# Substitutions in a nanobody designed against clostridial MIF

The target was macrophage migration inhibitory factor (MIF) from Clostridia, possibly a single domain of the protein: MPYIQISMSEKLDDKKIESLKAMLGEKIALLPGKSEAVLMIQIDDGKTMFFAGEAGKCAMVQVHLYKESPKEAKALFSSEVLKSLSEMADLPIDRIFLNFAEHSEWATRGSLK

The starting binder was a nanobody (VHH) of 116 residues: EVQLVESGGGLVQAGGSLRLFCAASGFTLSNDLIAWLRQAPGKRREWVALINEDGRKFYADSVKDRFTISRDNAKNTVSLQMNSLKPEDTAIYFCARFKEGSPPLWGQGTQVTVSS

This is the structural model for those sequences.
Amino acid sequence: MPYIQISMSEKLDDKKIESLKAMLGEKIALLPGKSEAVLMIQIDDGKTMFFAGEAGKCAMVQVHLYKESPKEAKALFSSEVLKSLSEMADLPIDRIFLNFAEHSEWATRGSLK
Amino acid sequence: EVQLVESGGGLVQAGGSLRLFCAASGFTLSNDLIAWLRQAPGKRREWVALINEDGRKFYADSVKDRFTISRDNAKNTVSLQMNSLKPEDTAIYFCARFKEGSPPLWGQGTQVTVSS
């Protein structure tokens, strides 16, 4: 049950938002046991953001996972997502960051798993 | 005891082809996420190809259109067809099984050497 939240300083048009959604849906399958069918995405573009004291041209990707995934799979997922986001949103790769939060408990379909 | 065993490595001239096999013993691969990784001397291990639980296939950019990953459930194997080999493809190739909530299971590796 993955949930991905992306915060971005730059505003993206609807076509780019849809492409970003599609890219995340494809790449989530790099993580064992994860699929687009159970993926939730939140994209917050056009936000006031600073990195290293400078405004703009940055993004933060928060990846929430039910259960732990192998570090190697997370590394591949990170590289693929960061590369694609940098290209699609025209953001410098060194101003985009990604983290994982792995949760032991997740409620779905009205119950705790 | 569960294990993965790679085979099919060897020496080949640039432009040639090899087919690697990853055989599972002690378990069935049918729905497991299986990857090929490689490690060249003095370098970090890097991803090459992956076939997920649903049969979707992913490739590193450096091997896309040259390598093909395939699963054969009847033989309990995953294979990597490597075409148009380059000296840069020289590495030890490992197969690994990734599973949610478990440590990866690694094979011991098979050497691929591509001479110029």

Residues are numbered sequentially along each chain, not by an antibody scheme. The site on MIF combined helical residues (A29, L30, E72, A73, L76, E80 and K83), the strand residue Y66, and two loop stretches, L31 to S35 and K67 to P70. The binder met it with all three complementarity-determining regions (CDRs) and part of its framework.

All structures and binding effects here were computed, and would need experiments to confirm them. Every substitution was made in the binder, and each variant was compared with its parent, the best design up to that point.

## E100→I

In CDR3, E100 formed a salt bridge with target K34 and packed against target K67. For E100→I, the model expected binding to fall sharply. The variant could not be placed on MIF with confidence. Isoleucine has no charge to offer a lysine, so losing the salt bridge was a likely cause.

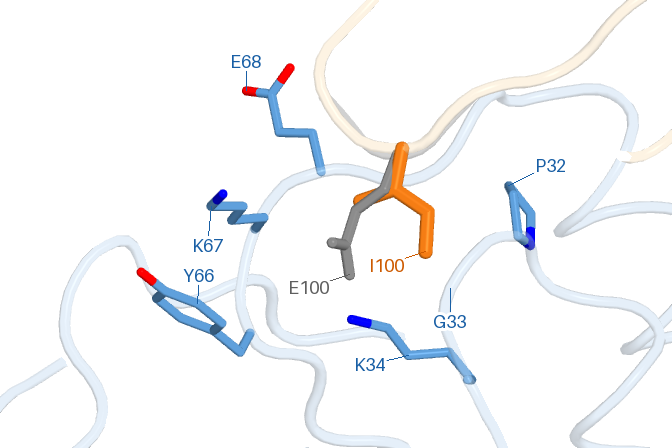
E100→I laid onto the parent's pose near target K34 and K67, with the old side chain gray, the new one orange and target residues blue. Each close-up shows one of several predicted models, with close polar atoms joined by dashes; some don't hold up in repeat predictions, and the text doesn't count them.

## F58→Y

The ring of F58, in CDR2, rested on target E26, A29 and L30. Computationally, the binder carrying F58→Y bound unfavorably compared with the parent. The tyrosine lay against target L30, L76 and E80 and hydrogen-bonded to E80, while binder P104 lost contact with target P70. In this background, the new bond apparently did not repay the packing given up.

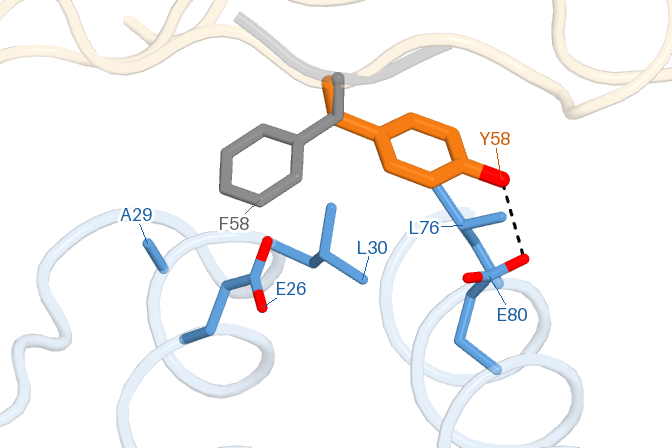
F58→Y with target E26, A29, L30, L76 and E80.

## E100→P

Proline replaced the CDR3 glutamate that paired with target K34 and touched K67. With E100→P, predicted binding deteriorated versus the parent, and no reliable pose emerged. Like isoleucine, proline removed the charge, and it may also have constrained the loop.

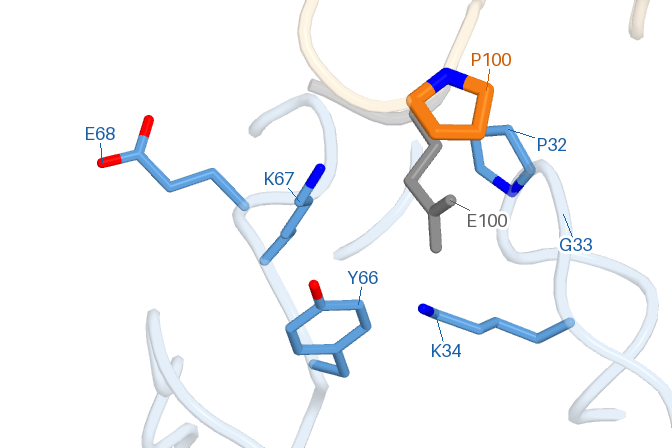
E100→P near target K34, K67 and E68.

## L50→E

L50, in CDR2, made a nonpolar contact with target L30. Our model estimated that L50→E greatly diminished binding. The binding mode became uncertain, probably because burying a carboxylate against leucine strips away its water without supplying a polar partner.

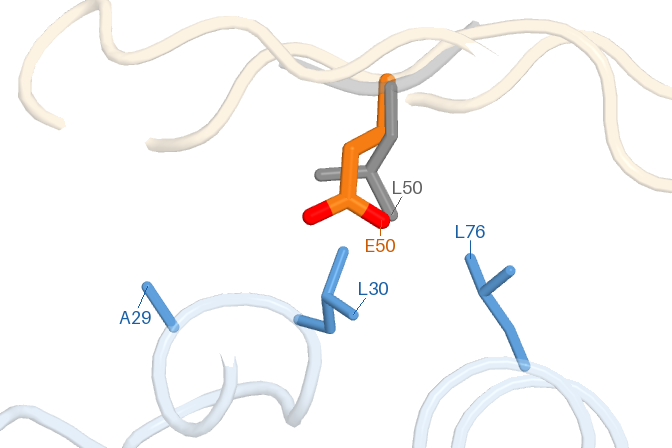
L50→E laid onto the parent's pose near target A29, L30 and L76.

## R56→Q and G101→T

R56, in CDR2, packed against target E26 and A29, while G101, in CDR3, made a backbone-to-backbone hydrogen bond with target E68. Relative to the parent, R56→Q with G101→T was predicted to weaken the association. Q56 only grazed A29. T101 kept the backbone bond, but binder E100 no longer packed on target K67. Either substitution could have been responsible.

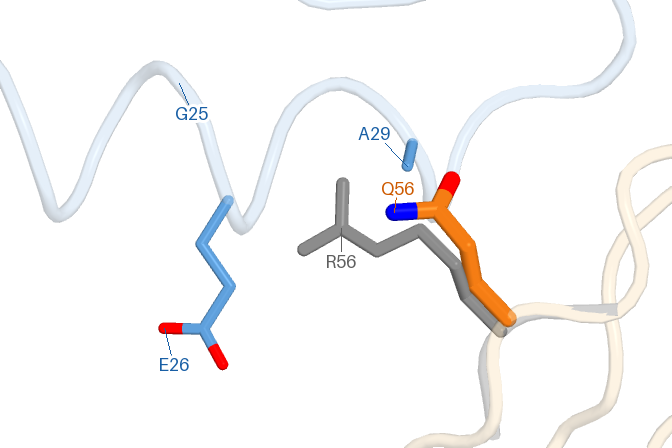
R56→Q with target G25, E26 and A29.

## P104→F

P104, in CDR3, sat against target P70. For P104→F, the model expected a steep drop in binding. No dependable pose was found. The larger ring may have crowded the interface, or CDR3 may have needed proline to hold its shape.

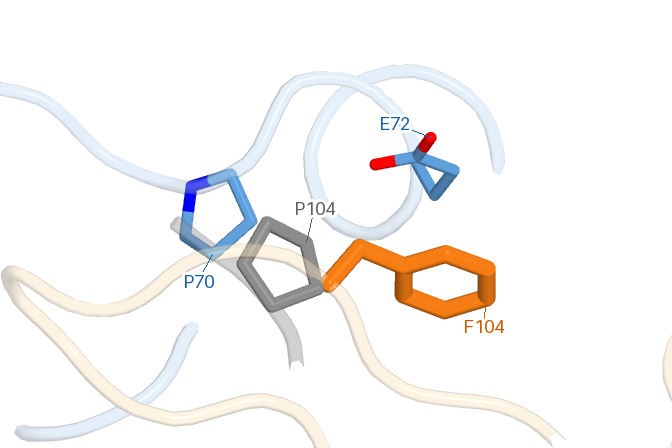
P104→F near target P70 and E72.

## E53→D

In CDR2, E53 packed on target P32 and hydrogen-bonded to the backbone of target G33. Computationally, the E53→D variant bound less well than the parent. D53 made no persistent contact with MIF. Aspartate keeps the charge but is one methylene shorter, which suggested that reach mattered here.

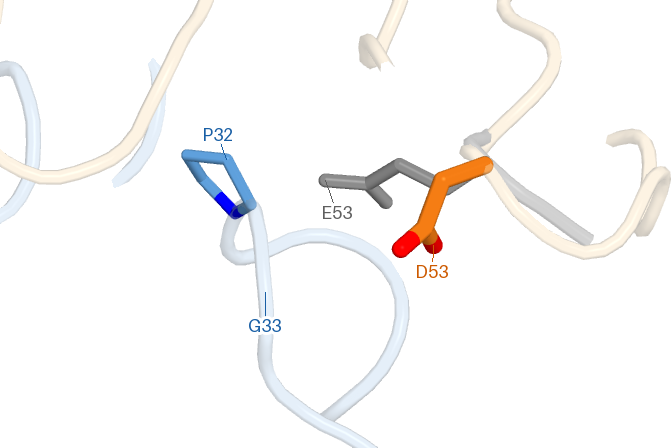
E53→D with target P32 and G33.

## F58→N

A small amide replaced the CDR2 ring that covered target E26, A29 and L30. With F58→N, predicted binding deteriorated severely, and the model could not settle on a pose. Asparagine probably offered too little nonpolar surface for this helical patch.

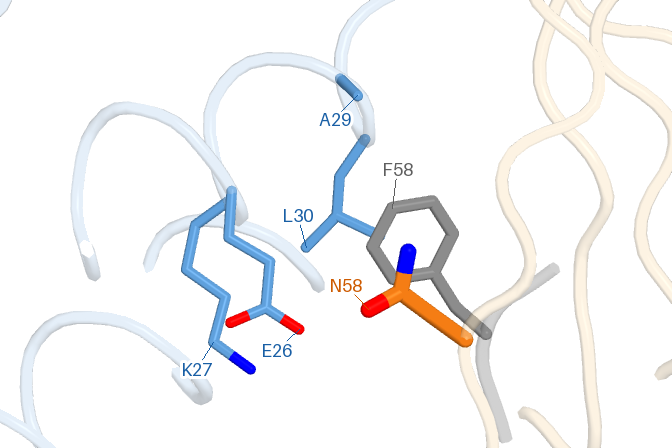
F58→N near target E26, K27, A29 and L30.

## E53→Q and G101→Y

E53 touched target P32 and bonded to the G33 backbone, and G101 bonded to the backbone of target E68. Our model estimated that E53→Q with G101→Y boosted binding, and this variant became the parent.

Q53 retained the bond to G33, while Y101 exchanged the E68 bond for packing on target Y66 and K67. Binder E100 shifted its packing from target K67 to G33, and binder P104 left target P70. The tyrosine plausibly added useful contact surface, but neither substitution was tested alone, so the credit belonged to the pair.

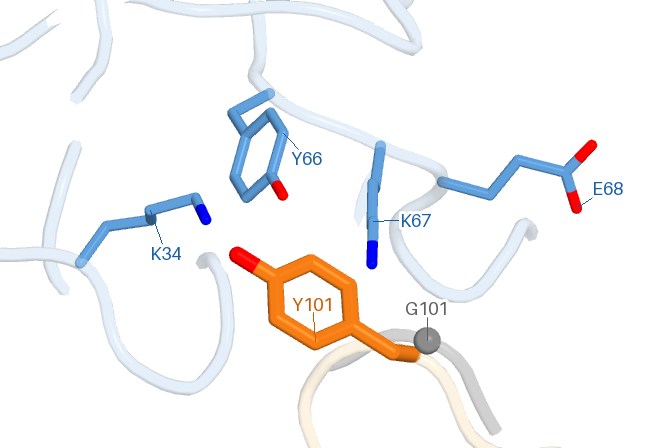
G101→Y with target K34, Y66, K67 and E68.

## Q53→L

Q53 hydrogen-bonded to the backbone of target G33. Relative to the new parent, Q53→L weakened the predicted association. L53 had no lasting contact with MIF, and a hydrogen bond that binder N52 made to the target A29 backbone also disappeared. Together with the aspartate result, this suggested that position 53 needed both length and a polar tip.

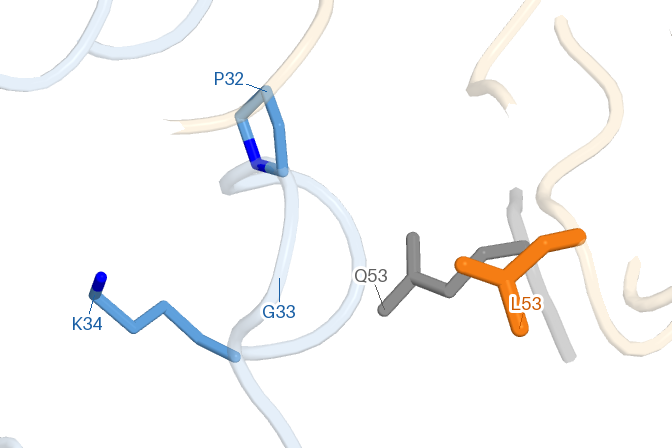
Q53→L with target P32, G33 and K34.

## N52→G and F98→Y

N52, in CDR2, bonded to the backbone of target A29, and F98, in CDR3, packed on target P32, P70 and E72. For N52→G with F98→Y, the model expected binding to fall a long way.

G52 made no stable contact, whereas Y98 kept the partners of the phenylalanine. Binder R56 gained a bond to the target E26 backbone, but binder L50 lost target L30. The missing asparagine was a plausible cause, although a cost from the added hydroxyl could not be excluded.

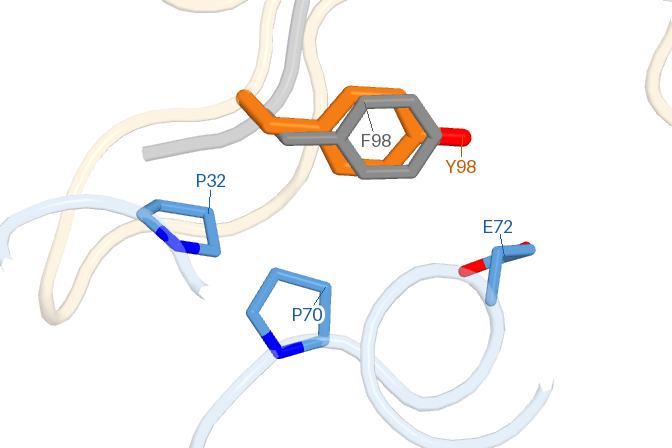
F98→Y with target P32, P70 and E72.

## D54→E

D54, in CDR2, only brushed target S35. Computationally, the binder carrying D54→E bound comparably to the parent, and the substitution was not kept. E54 touched S35 just as lightly, consistent with a peripheral position where either acid would serve.

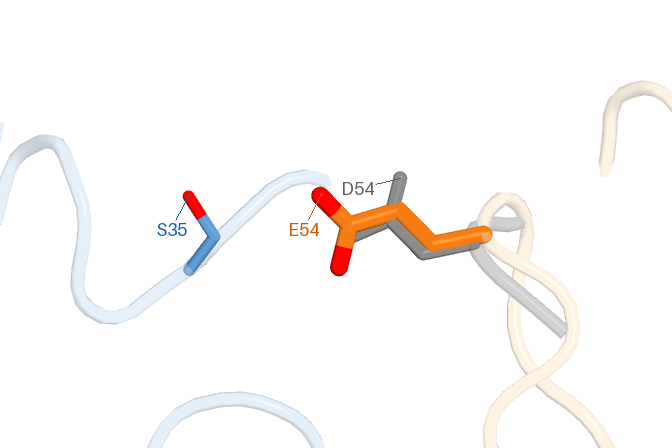
D54→E beside target S35.

## L33→Y and E100→L

In the parent, CDR1 residue L33 packed on target L30 and P32, while E100 lay against target G33 and paired with K34. With L33→Y and E100→L together, predicted binding declined.

Y33 preserved the packing and added a hydrogen bond to the target L30 backbone. L100 formed no salt bridge and merely skimmed target P32, K34, E68 and S69. Binder L50 also lost target L30, and binder F98 lost target P32. The earlier results at position 100 made the missing charge a suspect.

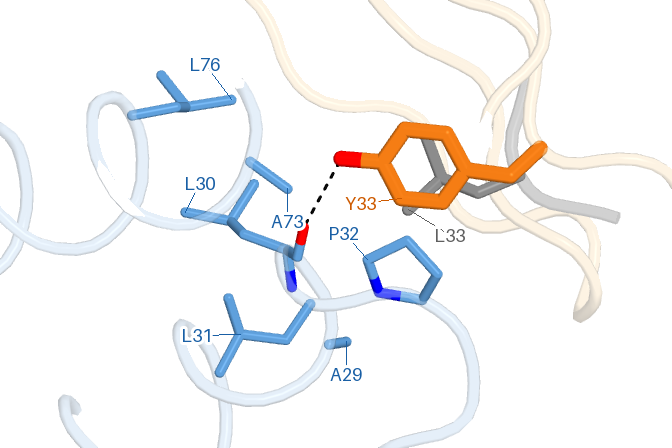
L33→Y, in the variant also carrying E100→L, with target L30, P32, A73 and L76.

## L33→Y

Here only L33, the neighbor of target L30 and P32, was changed. Our model estimated that L33→Y enhanced binding, and the variant became the parent.

Y33 again packed on both residues and bonded to the L30 backbone, and binder Y101 gained a hydrogen bond to target K34. Tyrosine seemed to suit the site by combining a nonpolar face with a hydroxyl that could reach the main chain. The comparison also identified E100→L as the damaging member of the preceding pair.

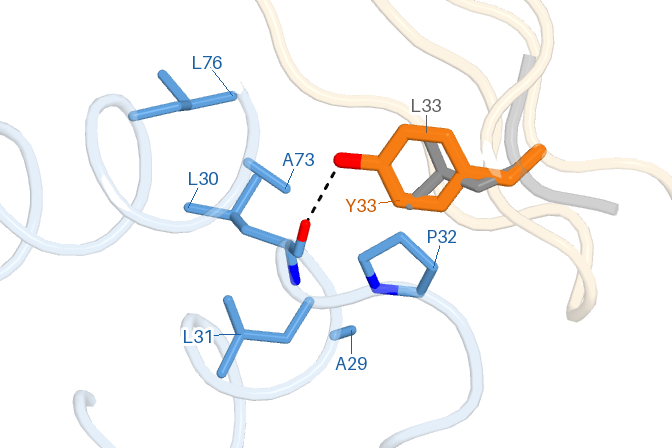
L33→Y with target L30, P32, A73 and L76.

## Y33→A

Y33 covered target L30 and P32 and bonded to the L30 backbone. Relative to the parent, Y33→A was predicted to weaken the association greatly. A33 had no consistent contact with MIF. Binder Q53 lost its bond to target G33 and binder F98 lost target P32, although framework W47 gained packing on target E80. A large side chain at position 33 probably supported neighboring contacts as well as its own.

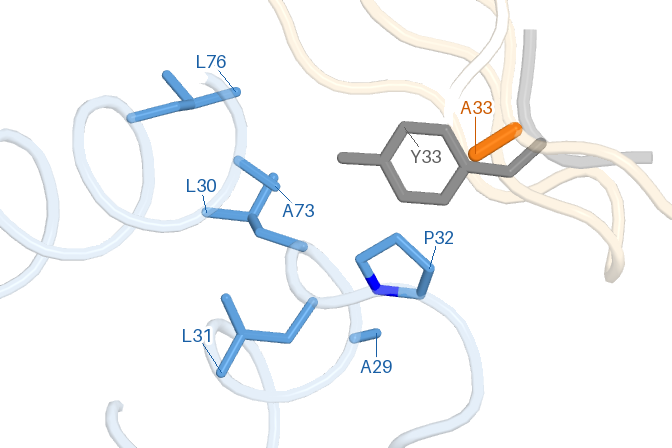
Y33→A with target L30, P32, A73 and L76.

## N52→D

N52 hydrogen-bonded to the backbone of target A29. For N52→D, the model expected a large loss of binding. D52 scarcely reached A29, and the bonds from binder Q53 to target G33 and from binder Y101 to target K34 vanished. Aspartate resembles asparagine in shape but lacks its hydrogen-bond donor. If the partner was the A29 carbonyl, neither aspartate nor glycine could have supplied that side-chain bond.

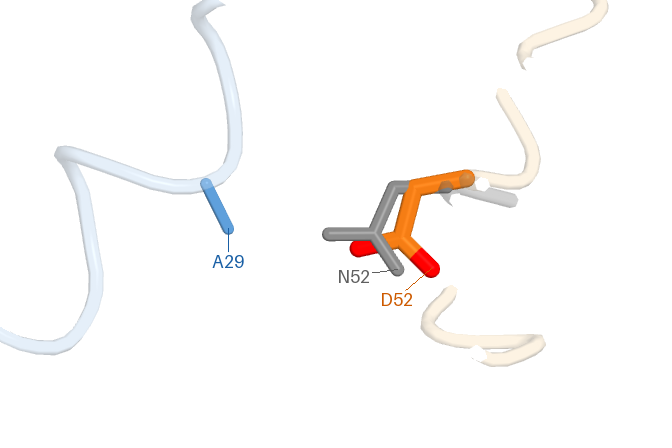
N52→D beside target A29.

## F58→K

F58 still rested on target E26, A29 and L30. Computationally, the binder carrying F58→K bound much less favorably than the parent. K58 formed a salt bridge with E26 and kept contact with L30, but not with A29. A surface charge pair was apparently a poor exchange for the broad face of an aromatic ring.

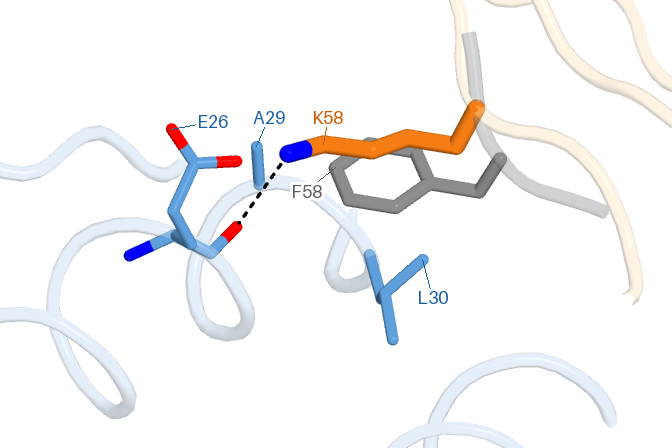
F58→K with target E26, A29 and L30.

## F58→Y

Tyrosine again replaced the phenylalanine on target E26, A29 and L30, now in a parent containing Y33, Q53 and Y101. With F58→Y, predicted binding improved over the parent, and the substitution was kept.

As before, Y58 packed on target L30, L76 and E80 and hydrogen-bonded to E80, so its own contacts did not explain the reversal. This time no contact was lost elsewhere, the parent having already given up the one between binder P104 and target P70. The substitution's value evidently depended on the surrounding sequence.

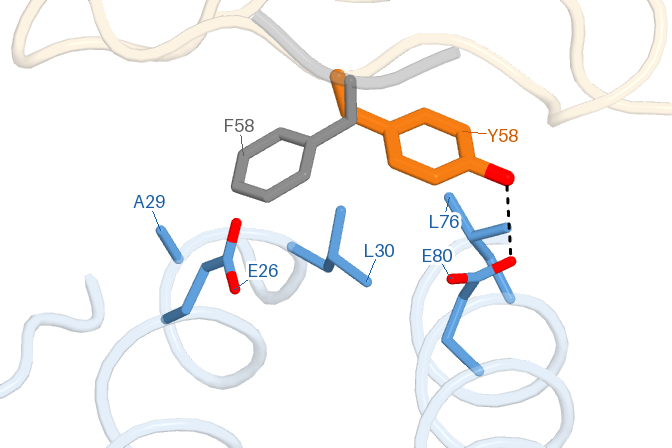
F58→Y, in the binder containing Y33, Q53 and Y101, with target E26, A29, L30, L76 and E80.

## The resulting design

The best design combined L33→Y, E53→Q, F58→Y and G101→Y. It was predicted to bind far better than the starting nanobody, with a confidently modelled interface.

Its sequence was: EVQLVESGGGLVQAGGSLRLFCAASGFTLSNDYIAWLRQAPGKRREWVALINQDGRKYYADSVKDRFTISRDNAKNTVSLQMNSLKPEDTAIYFCARFKEYSPPLWGQGTQVTVSS

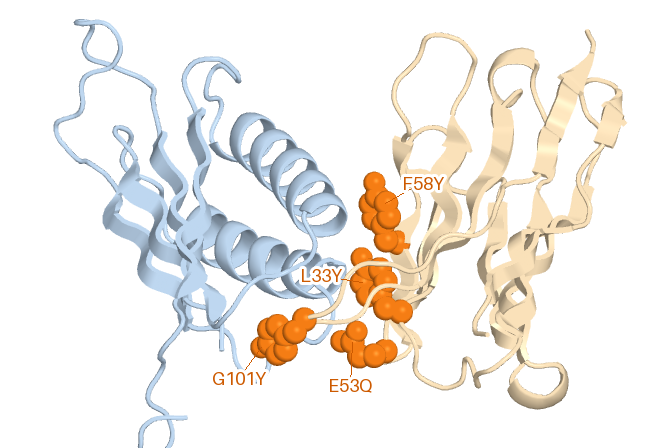
The whole final complex, with the target pale blue, the binder pale orange and side chains that differ from the start as orange spheres.

## What this target wants from a binder

The predictions favored aromatic packing around target L30, P32 and L76, supported by well-placed hydrogen bonds. Binder position 33 did best with tyrosine, which reached the L30 backbone. Position 58 needed an aromatic ring, with tyrosine preferred only in the later background.

Along the target's A29 to K34 stretch, the predictions favored asparagine at binder position 52, a long polar side chain at 53, and glutamate at 100 to pair with K34. Y101, introduced together with Q53, extended the interface to target Y66 and K67. Binder F98 packed on target P32, P70 and E72. In the framework, W47 lay against target E72, A73 and L76, W106 touched E72, and D61 paired with K83, though these framework residues were never varied.

The predictions argued against an acid at binder position 50 or 52, aspartate or leucine at 53, alanine at 33, asparagine or lysine at 58, phenylalanine at 104, and a nonpolar residue at 100. Above all, they favored adding hydrogen bonds while preserving nonpolar packing and the salt bridge to target K34.